Q: The target is a DUF4440 domain-containing protein from Mammaliicoccus: MTFIKQQFYELEISHLNANNREDKDIILNLLDENFKEIGKSGKIIKKSDIENNSLHTFEYKISEFVTEKIQKGIVLVTYKLFNETDNVTTNRSTLWIRKNSEWKMRFHQGTII

The starting binder is a nanobody, numbered sequentially: EVQLLESGGGEVQPGGSLRLSCAASGFLIILNIMSWYRQAPGKQREWVSEIDIGGSTYYAESVKGRFTISRDNAKNTLYLQMSSLRAEDTAVYYCAKVQVLDDDDPEFHWGQGTLVTVKP

Here is the predicted structure of the unmutated complex.
């Protein structure tokens, strides 16, 4: 695994981590101000929705993790996520952008498979 | 503004212990690769230890078993616990925030350093 792939793997895990989801300040710091998510139900979630609501925690396994440099400062991540808590599998996509010397999550989508 | 402020350096006898601290501001250490480096007089800066985003720790061979890197995410502070200190550990110790750029090159932000002197 390349260094950049390992870094994004760890950042995706930080987004999914139960302790970080209980401490919303960590999750909110990871998100771009214009963050948008399309959840597995099709619901659109914005950063303000996360600021105002509790995040769910779950146990999971990740496979088929791929990073792709779209252009300088923009990386696309895709992976398969098996949620061990509800036994649902999704394909995930995340768009990461470089901003103010940090990588920020700009967009995330989960699709049930 | 990214800032890294090291502290805890000083003089110590061989076999002694010190704990270095690195207080971070302008970013969260839990979301970054964090490292310790050191530079002895007349030598190049050398890697000492690293804790990655996921919390895995890594050490240079010369310090394995004697040094422990850790972080306190609530205080946003990185630590280096040093024990069984030797004269060759004398150096200025630097805290670093590290990010991997899209060309797989590292980007460093450095603190100002804290001096550790182990008396002969």
């Amino acid at each position: 695994m390349t260094f950049i792939k390992q870094q994004f793997y760890e950042l995706e895990i930080s987004h999914l981590n139960a302790n970080n989801r209980e401490d919303k300040d960590i999750i909110l710091n990871l998100l771009d101000e214009n963050f948008k998510e399309i959840g597995k139900s099709g619901k659109i979630i914005k950063k303000s929705d996360i600021e105002n609501n509790s995040l769910h925690t779950f146990e999971y396994k990740i496979s088929e993790f791929v990073t792709e440099k779209i252009q300088k400062g923009i990386v696309l991540v895709t992976y398969k996520l098996f949620n061990e808590t509800d036994n649902v599998t999704t394909n995930r996509s995340t768009l990461w952008i470089r901003k103010n010397s940090e990588w920020k999550m700009r967009f995330h989508q989960g699709t049930i498979i | 503004e990214v800032q890294l402020l090291e502290s805890g350096g000083g003089e110590v006898q061989p076999g002694g212990s010190l704990r270095l601290s690195c207080a971070a501001s302008g970013f969260l250490i839990i979301l970054n690769i964090m490292s310790w480096y050191r530079q002895a007089p007349g030598k190049q800066r050398e890697w000492v230890s690293e804790i990655d985003i996921g919390g895995s720790t890594y050490y240079a061979e010369s310090v394995k078993g004697r040094f422990t890197i850790s972080r306190d995410n609530a205080k946003n502070t990185l630590y280096l616990q040093m024990s069984s200190l030797r004269a060759e550990d004398t150096a200025v110790y630097y805290c670093a925030k590290v990010q991997v750029l899209d060309d797989d090159d590292p980007e460093f932000h450095w603190g100002q350093g804290t001096l550790v002197t182990v008396k002969p």

A: All structures and effects on binding here are a model's predictions, presumably reasonable but not measured.

Q: What does Val100Ile in the binder's CDR3 do?

A: Val100 rests against target Phe3, Ile4 and Gln7, and its backbone hydrogen-bonds to Gln7 and Trp103. The mutation is predicted to boost binding and becomes the reference, the design that further mutations build on. Isoleucine keeps the same contacts, so its extra carbon probably fills this largely hydrophobic spot more fully.

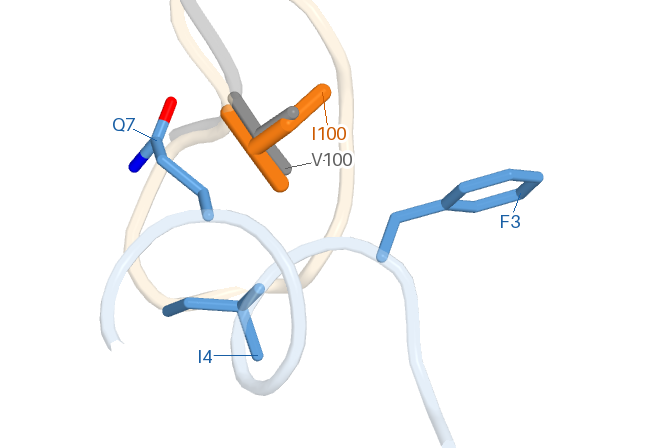
Val100Ile, with the old side chain gray, the new one orange, and target Phe3, Ile4 and Gln7 blue. Only one of the repeated predictions is pictured each time, with dashes for its possible hydrogen bonds; a bond that most other predictions lack is treated as absent in the text.

Q: And Asp103Gln, in the same loop?

A: Asp103 has no lasting contact with the target, yet the mutation is predicted to destabilize the complex greatly. Glutamine finds no partner either, while binder Asp102 loses target Lys72 and binder Asp104 loses target Phe3. The loop may shift, but direct contacts don't explain so large an effect.

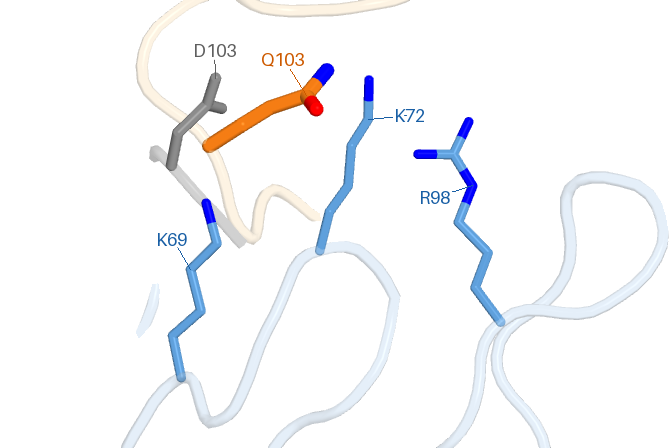
Asp103Gln with target Lys69, Lys72 and Arg98.

Q: What about Gln99Leu?

A: Gln99 in CDR3 hydrogen-bonds to target Arg98 and also touches Glu102. The mutant is predicted to bind better and becomes the reference. Leucine gives up the hydrogen bond but lies against target Arg98, Ser101, Glu102 and Trp103. Broader packing probably helps, though nearby salt bridges also rearrange.

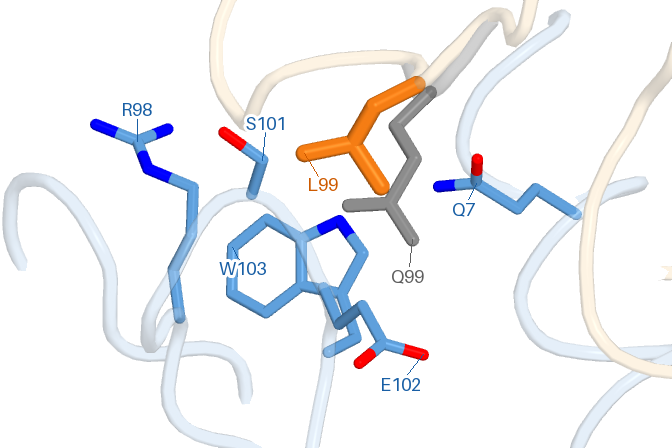
Gln99Leu with target Arg98, Ser101, Glu102 and Trp103.

Q: How does Ile30Leu in CDR1 fare?

A: Ile30 touches target Ile26. Predicted binding is about the same, so the reference stays. Leucine touches Ile26 too, suggesting that either hydrophobic shape serves.

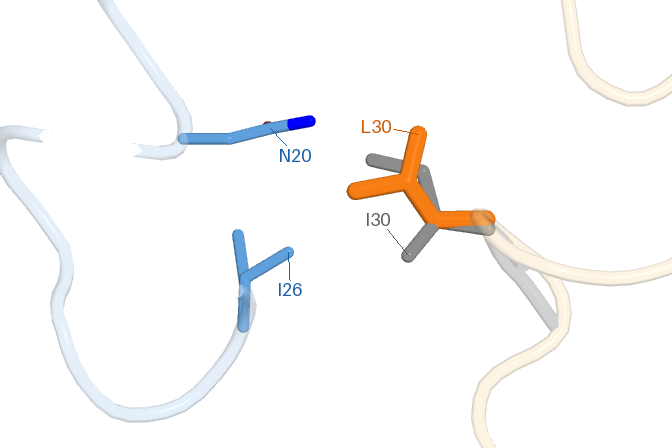
Ile30Leu with target Asn20 and Ile26.

Q: What happens with Glu107His?

A: Glu107 in CDR3 hydrogen-bonds to target Ser101. The mutation is predicted to diminish binding. Histidine only grazes Ser101, so losing the bond and the negative charge is the likely cost.

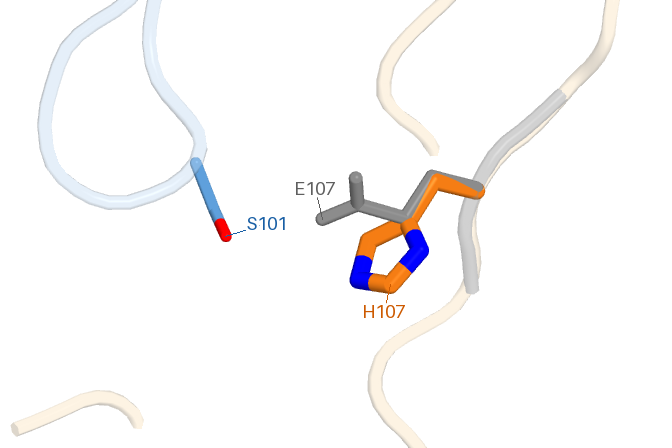
Glu107His with target Ser101.

Q: And Asp102His?

A: Asp102 in CDR3 forms salt bridges with target Lys69 and Arg98, touches Lys72 and Trp103, and hydrogen-bonds to the Gly73 backbone. This variant is predicted to bind worse. Histidine bonds to the target backbone at Gln71 and Gly73, which apparently cannot repay the lost salt bridges.

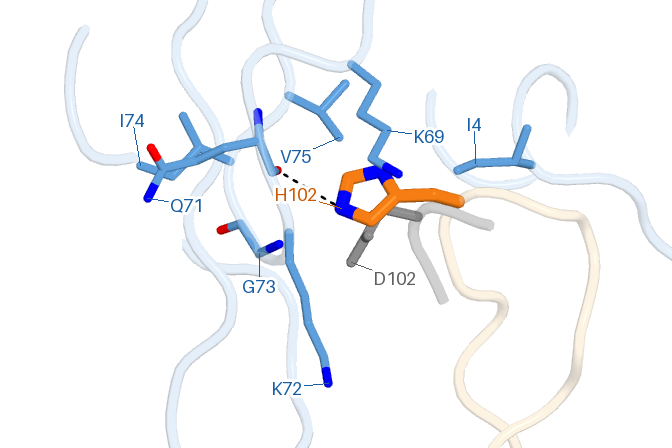
Asp102His with target Lys69, Gln71, Lys72 and Gly73.

Q: What does Asp102Val do there?

A: It removes the same aspartate from target Lys69 and Arg98, and is predicted to destabilize the complex. Valine meets target Ile4 and Lys69, but this small nonpolar contact seems a poor exchange for salt bridges and a hydrogen bond.

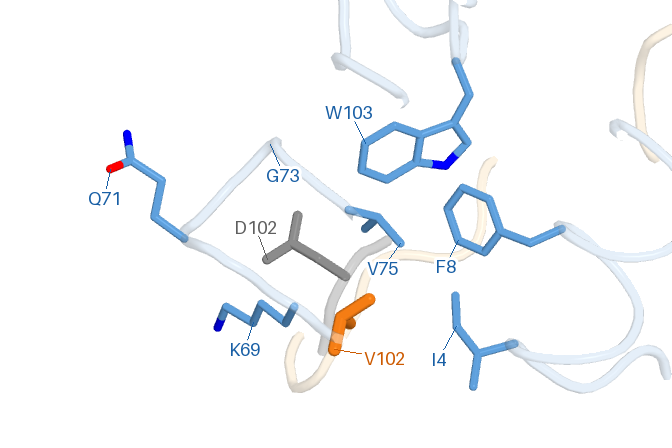
Asp102Val with target Ile4, Lys69 and Trp103.

Q: How about Glu107Asn?

A: Replacing the glutamate bonded to target Ser101 with asparagine is predicted to diminish binding sharply. The model cannot place this binder with confidence, so there are no reliable new contacts to explain the size of the loss.

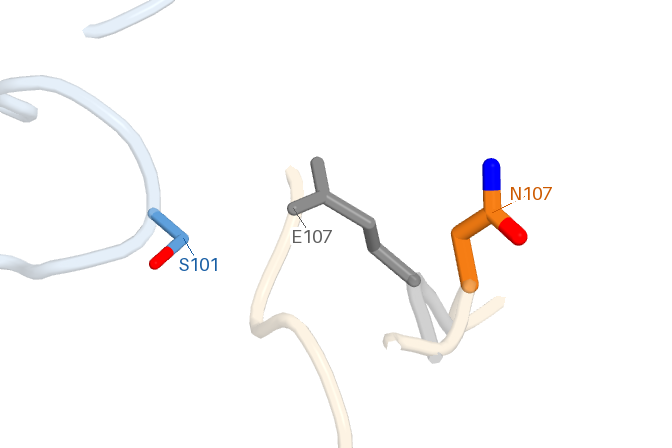
Glu107Asn with target Ser101.

Q: And Glu107Leu?

A: The starting point is again the hydrogen bond to target Ser101, and the mutant is predicted to bind worse. Leucine leans on Ser101 without bonding to it, and binder Asp102 loses its bridge to target Arg98. Packing alone seems not to replace glutamate.

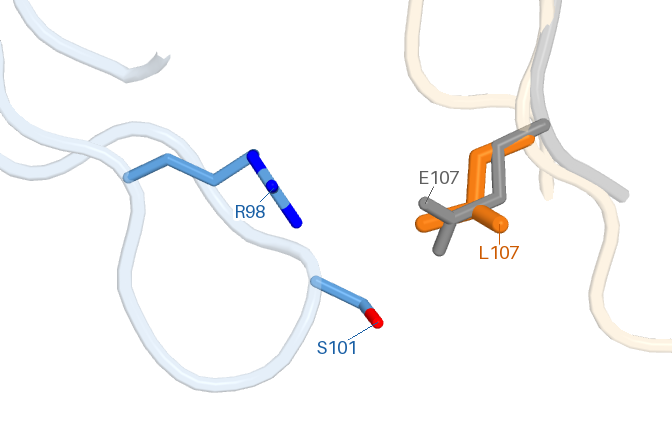
Glu107Leu with target Arg98 and Ser101.

Q: What comes of Glu107Tyr?

A: Putting an aromatic ring in place of target Ser101's bonding partner is predicted to destabilize the complex. Tyrosine hardly meets Ser101, so its hydroxyl apparently cannot stand in for the carboxylate.

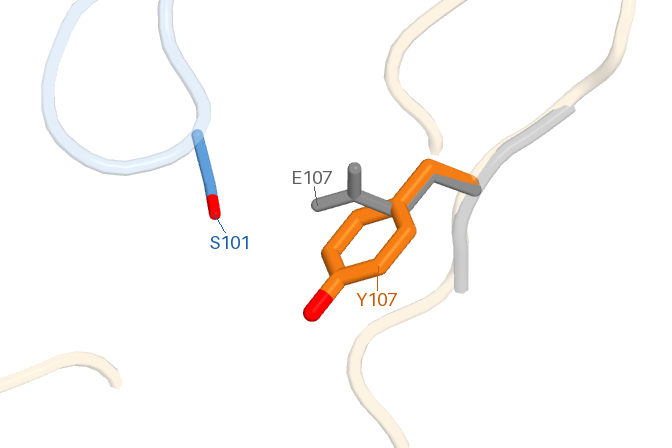
Glu107Tyr with target Ser101.

Q: What does the trial of Asp104Tyr show?

A: Asp104 in CDR3 touches target Phe3 and hydrogen-bonds to the backbone of Phe3 and Ile4. The mutation is predicted to leave binding roughly unchanged and is not kept. Tyrosine makes no lasting contact, but binder Asp103 takes over those backbone bonds, which may cushion the loss.

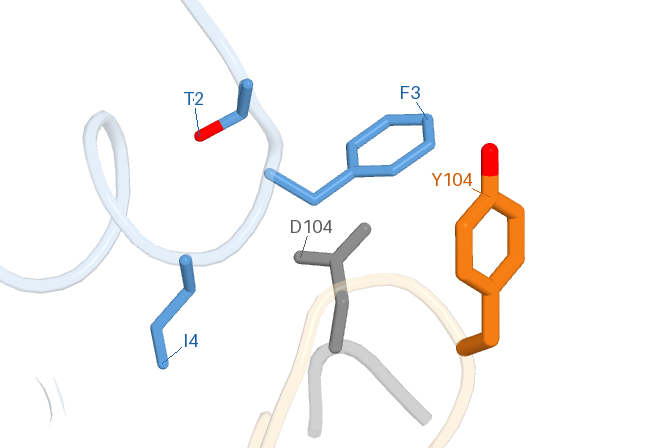
Asp104Tyr with target Thr2, Phe3 and Ile4.

Q: And Lys97Ser?

A: Lys97 in CDR3 hydrogen-bonds to the backbone of target Ser101. The complex is predicted to be about as stable, and the reference stands. Serine loses the bond, but new contacts may compensate: binder Phe27 meets target Glu102, and binder Leu101 meets target Lys72 and Trp103.

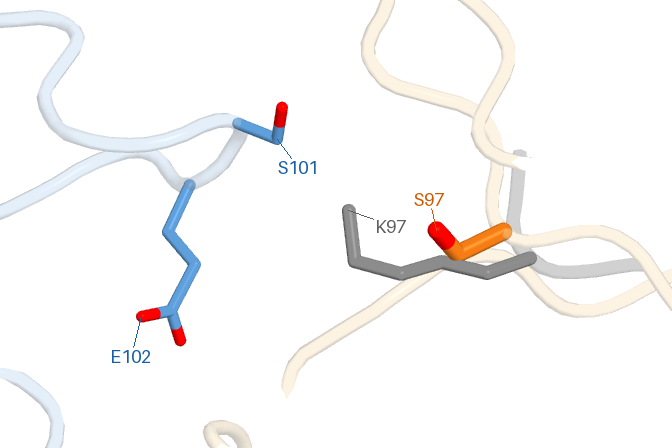
Lys97Ser with target Ser101 and Glu102.

Q: How does Leu99Glu compare?

A: Leu99 lies against target Arg98, Ser101, Glu102 and Trp103. Glutamate is predicted to diminish binding. It gains a salt bridge to target Arg98 but leaves Glu102, and binder Asp102 loses its own bridge to that arginine. The charge may merely compete for a partner while being costly to bury.

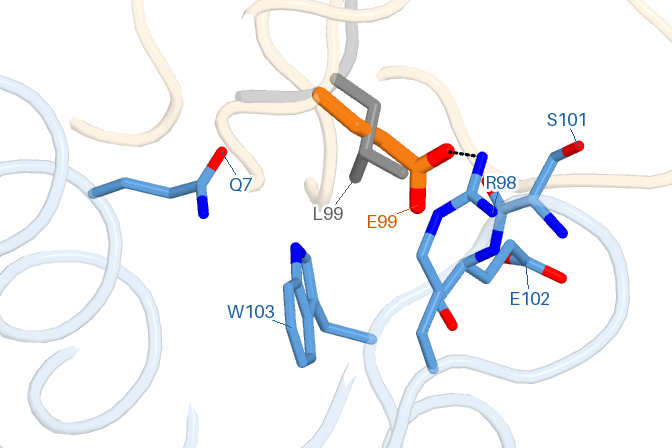
Leu99Glu with target Arg98, Ser101, Glu102 and Trp103.

Q: What about Asp102Thr?

A: Asp102 pairs with target Lys69 and Arg98 and bonds to the Gly73 backbone. With threonine, the nanobody is predicted to bind worse. The new side chain touches target Ile4, Lys69, Lys72 and Trp103, probably too little to offset losing those polar links.

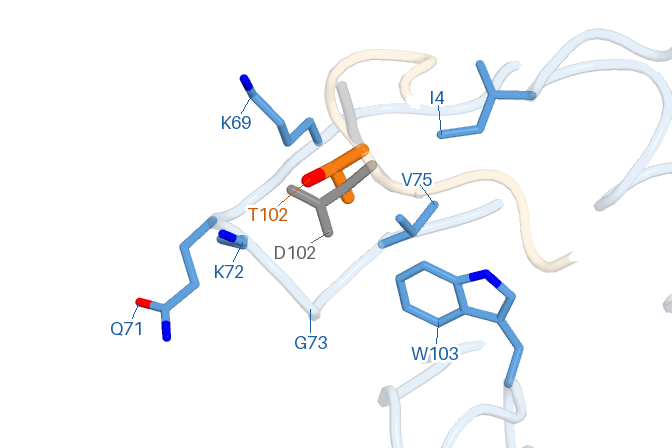
Asp102Thr with target Ile4, Lys69, Lys72 and Trp103.

Q: And Gly54Asn in CDR2?

A: Gly54 only brushes target Glu10. Predicted binding holds level, so glycine stays. Asparagine touches Glu10 and hydrogen-bonds to it, but that bond may be worth little more than the bonds to water it replaces.

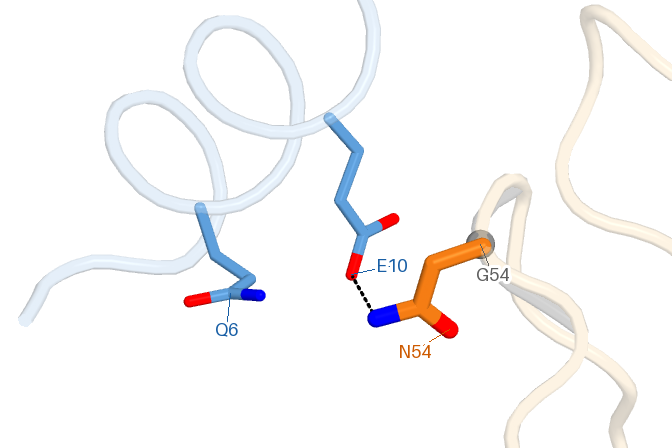
Gly54Asn with target Gln6 and Glu10.

Q: What happens with Asp102Tyr?

A: The aspartate's bridges to target Lys69 and Arg98 are again at stake. This variant is predicted to bind about as well as the reference and is not adopted. Tyrosine reaches target Ile4, Thr67, Glu68, Lys69 and Val75, hydrogen-bonding to Thr67, while binder Asp52 and Tyr58 gain bonds to target Gln6. These additions plausibly balance the lost charge.

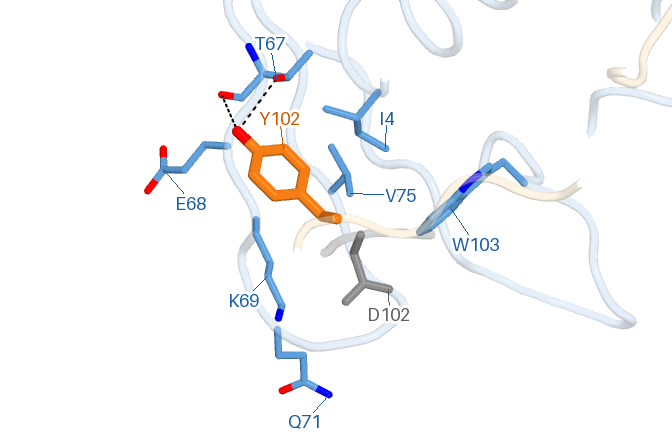
Asp102Tyr with target Ile4, Thr67, Glu68, Lys69 and Val75.

Q: How does Lys97Asp fare?

A: Lys97 bonds to the backbone of target Ser101, and reversing its charge is predicted to destabilize the complex severely. Aspartate scarcely reaches Ser101. Since serine is tolerated, the likelier cause is the new negative charge, perhaps repelled by target Glu102.

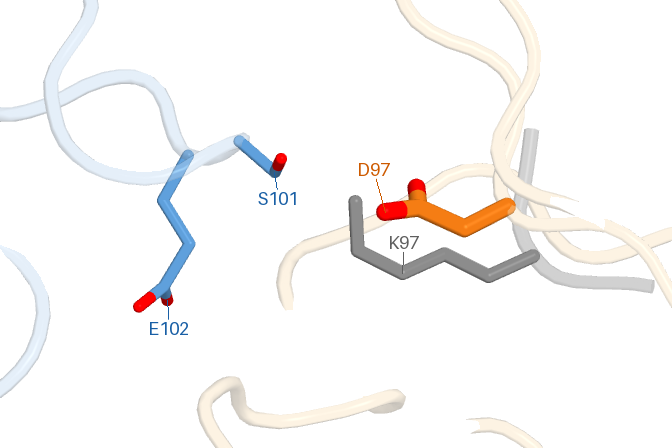
Lys97Asp with target Ser101 and Glu102.

Q: And Asp52Thr?

A: Asp52 in CDR2 sits against target Glu10, bringing two negative charges together. The mutation is predicted to stabilize the complex and becomes the reference. Threonine hydrogen-bonds to Glu10, as does the backbone of binder Gly54. Turning repulsion into bonding probably outweighs the contacts that binder Asp102 loses with target Lys72, Gly73 and Arg98.

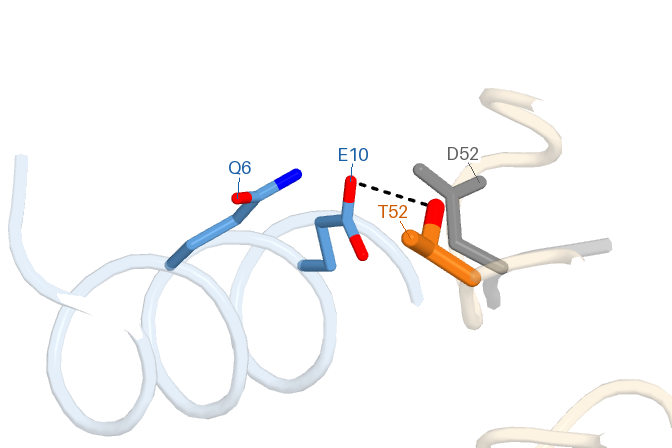
Asp52Thr with target Gln6 and Glu10.

Q: Which design comes out best overall?

A: Asp52Thr+Gln99Leu+Val100Ile is predicted to bind far better than the starting nanobody, with a confidently modelled interface. Its sequence is: EVQLLESGGGEVQPGGSLRLSCAASGFLIILNIMSWYRQAPGKQREWVSEITIGGSTYYAESVKGRFTISRDNAKNTLYLQMSSLRAEDTAVYYCAKVLILDDDDPEFHWGQGTLVTVKP

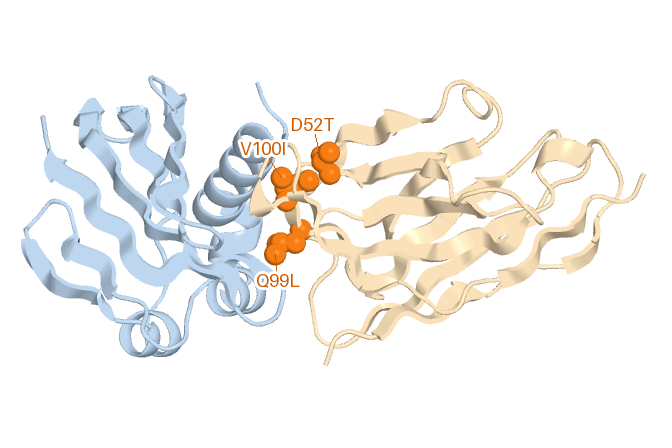
The whole complex, with the target pale blue, the binder pale orange, and the side chains of Asp52Thr+Gln99Leu+Val100Ile as orange spheres.

Q: What does this target want from a binder?

A: The predictions favor a hydrophobic center in CDR3, with leucine at 99 against target Arg98 and Trp103, and isoleucine at 100 against target Phe3, Ile4 and Gln7. In CDR1, Leu28, Ile30 and Leu31 cover the patch around target Ile26, and leucine serves equally at 30. In CDR2, they favor a neutral hydrogen-bond donor at 52 over an acid facing target Glu10.

Around that center, they favor keeping the binder's acids. Glu107, which meets target Arg98 and Ser101 in the best design, outperforms every replacement tried. Asp102 pairs with target Lys69, and of its replacements only tyrosine matches it. Asp103 matters even before it bonds to the target backbone at Phe3 and Ile4. Binder positions 54 and 104 look more forgiving, and 97 accepts serine.

The predictions argue against adding negative charge at binder positions 97 or 99, and against assuming that a loop residue is free to change just because it makes no contact.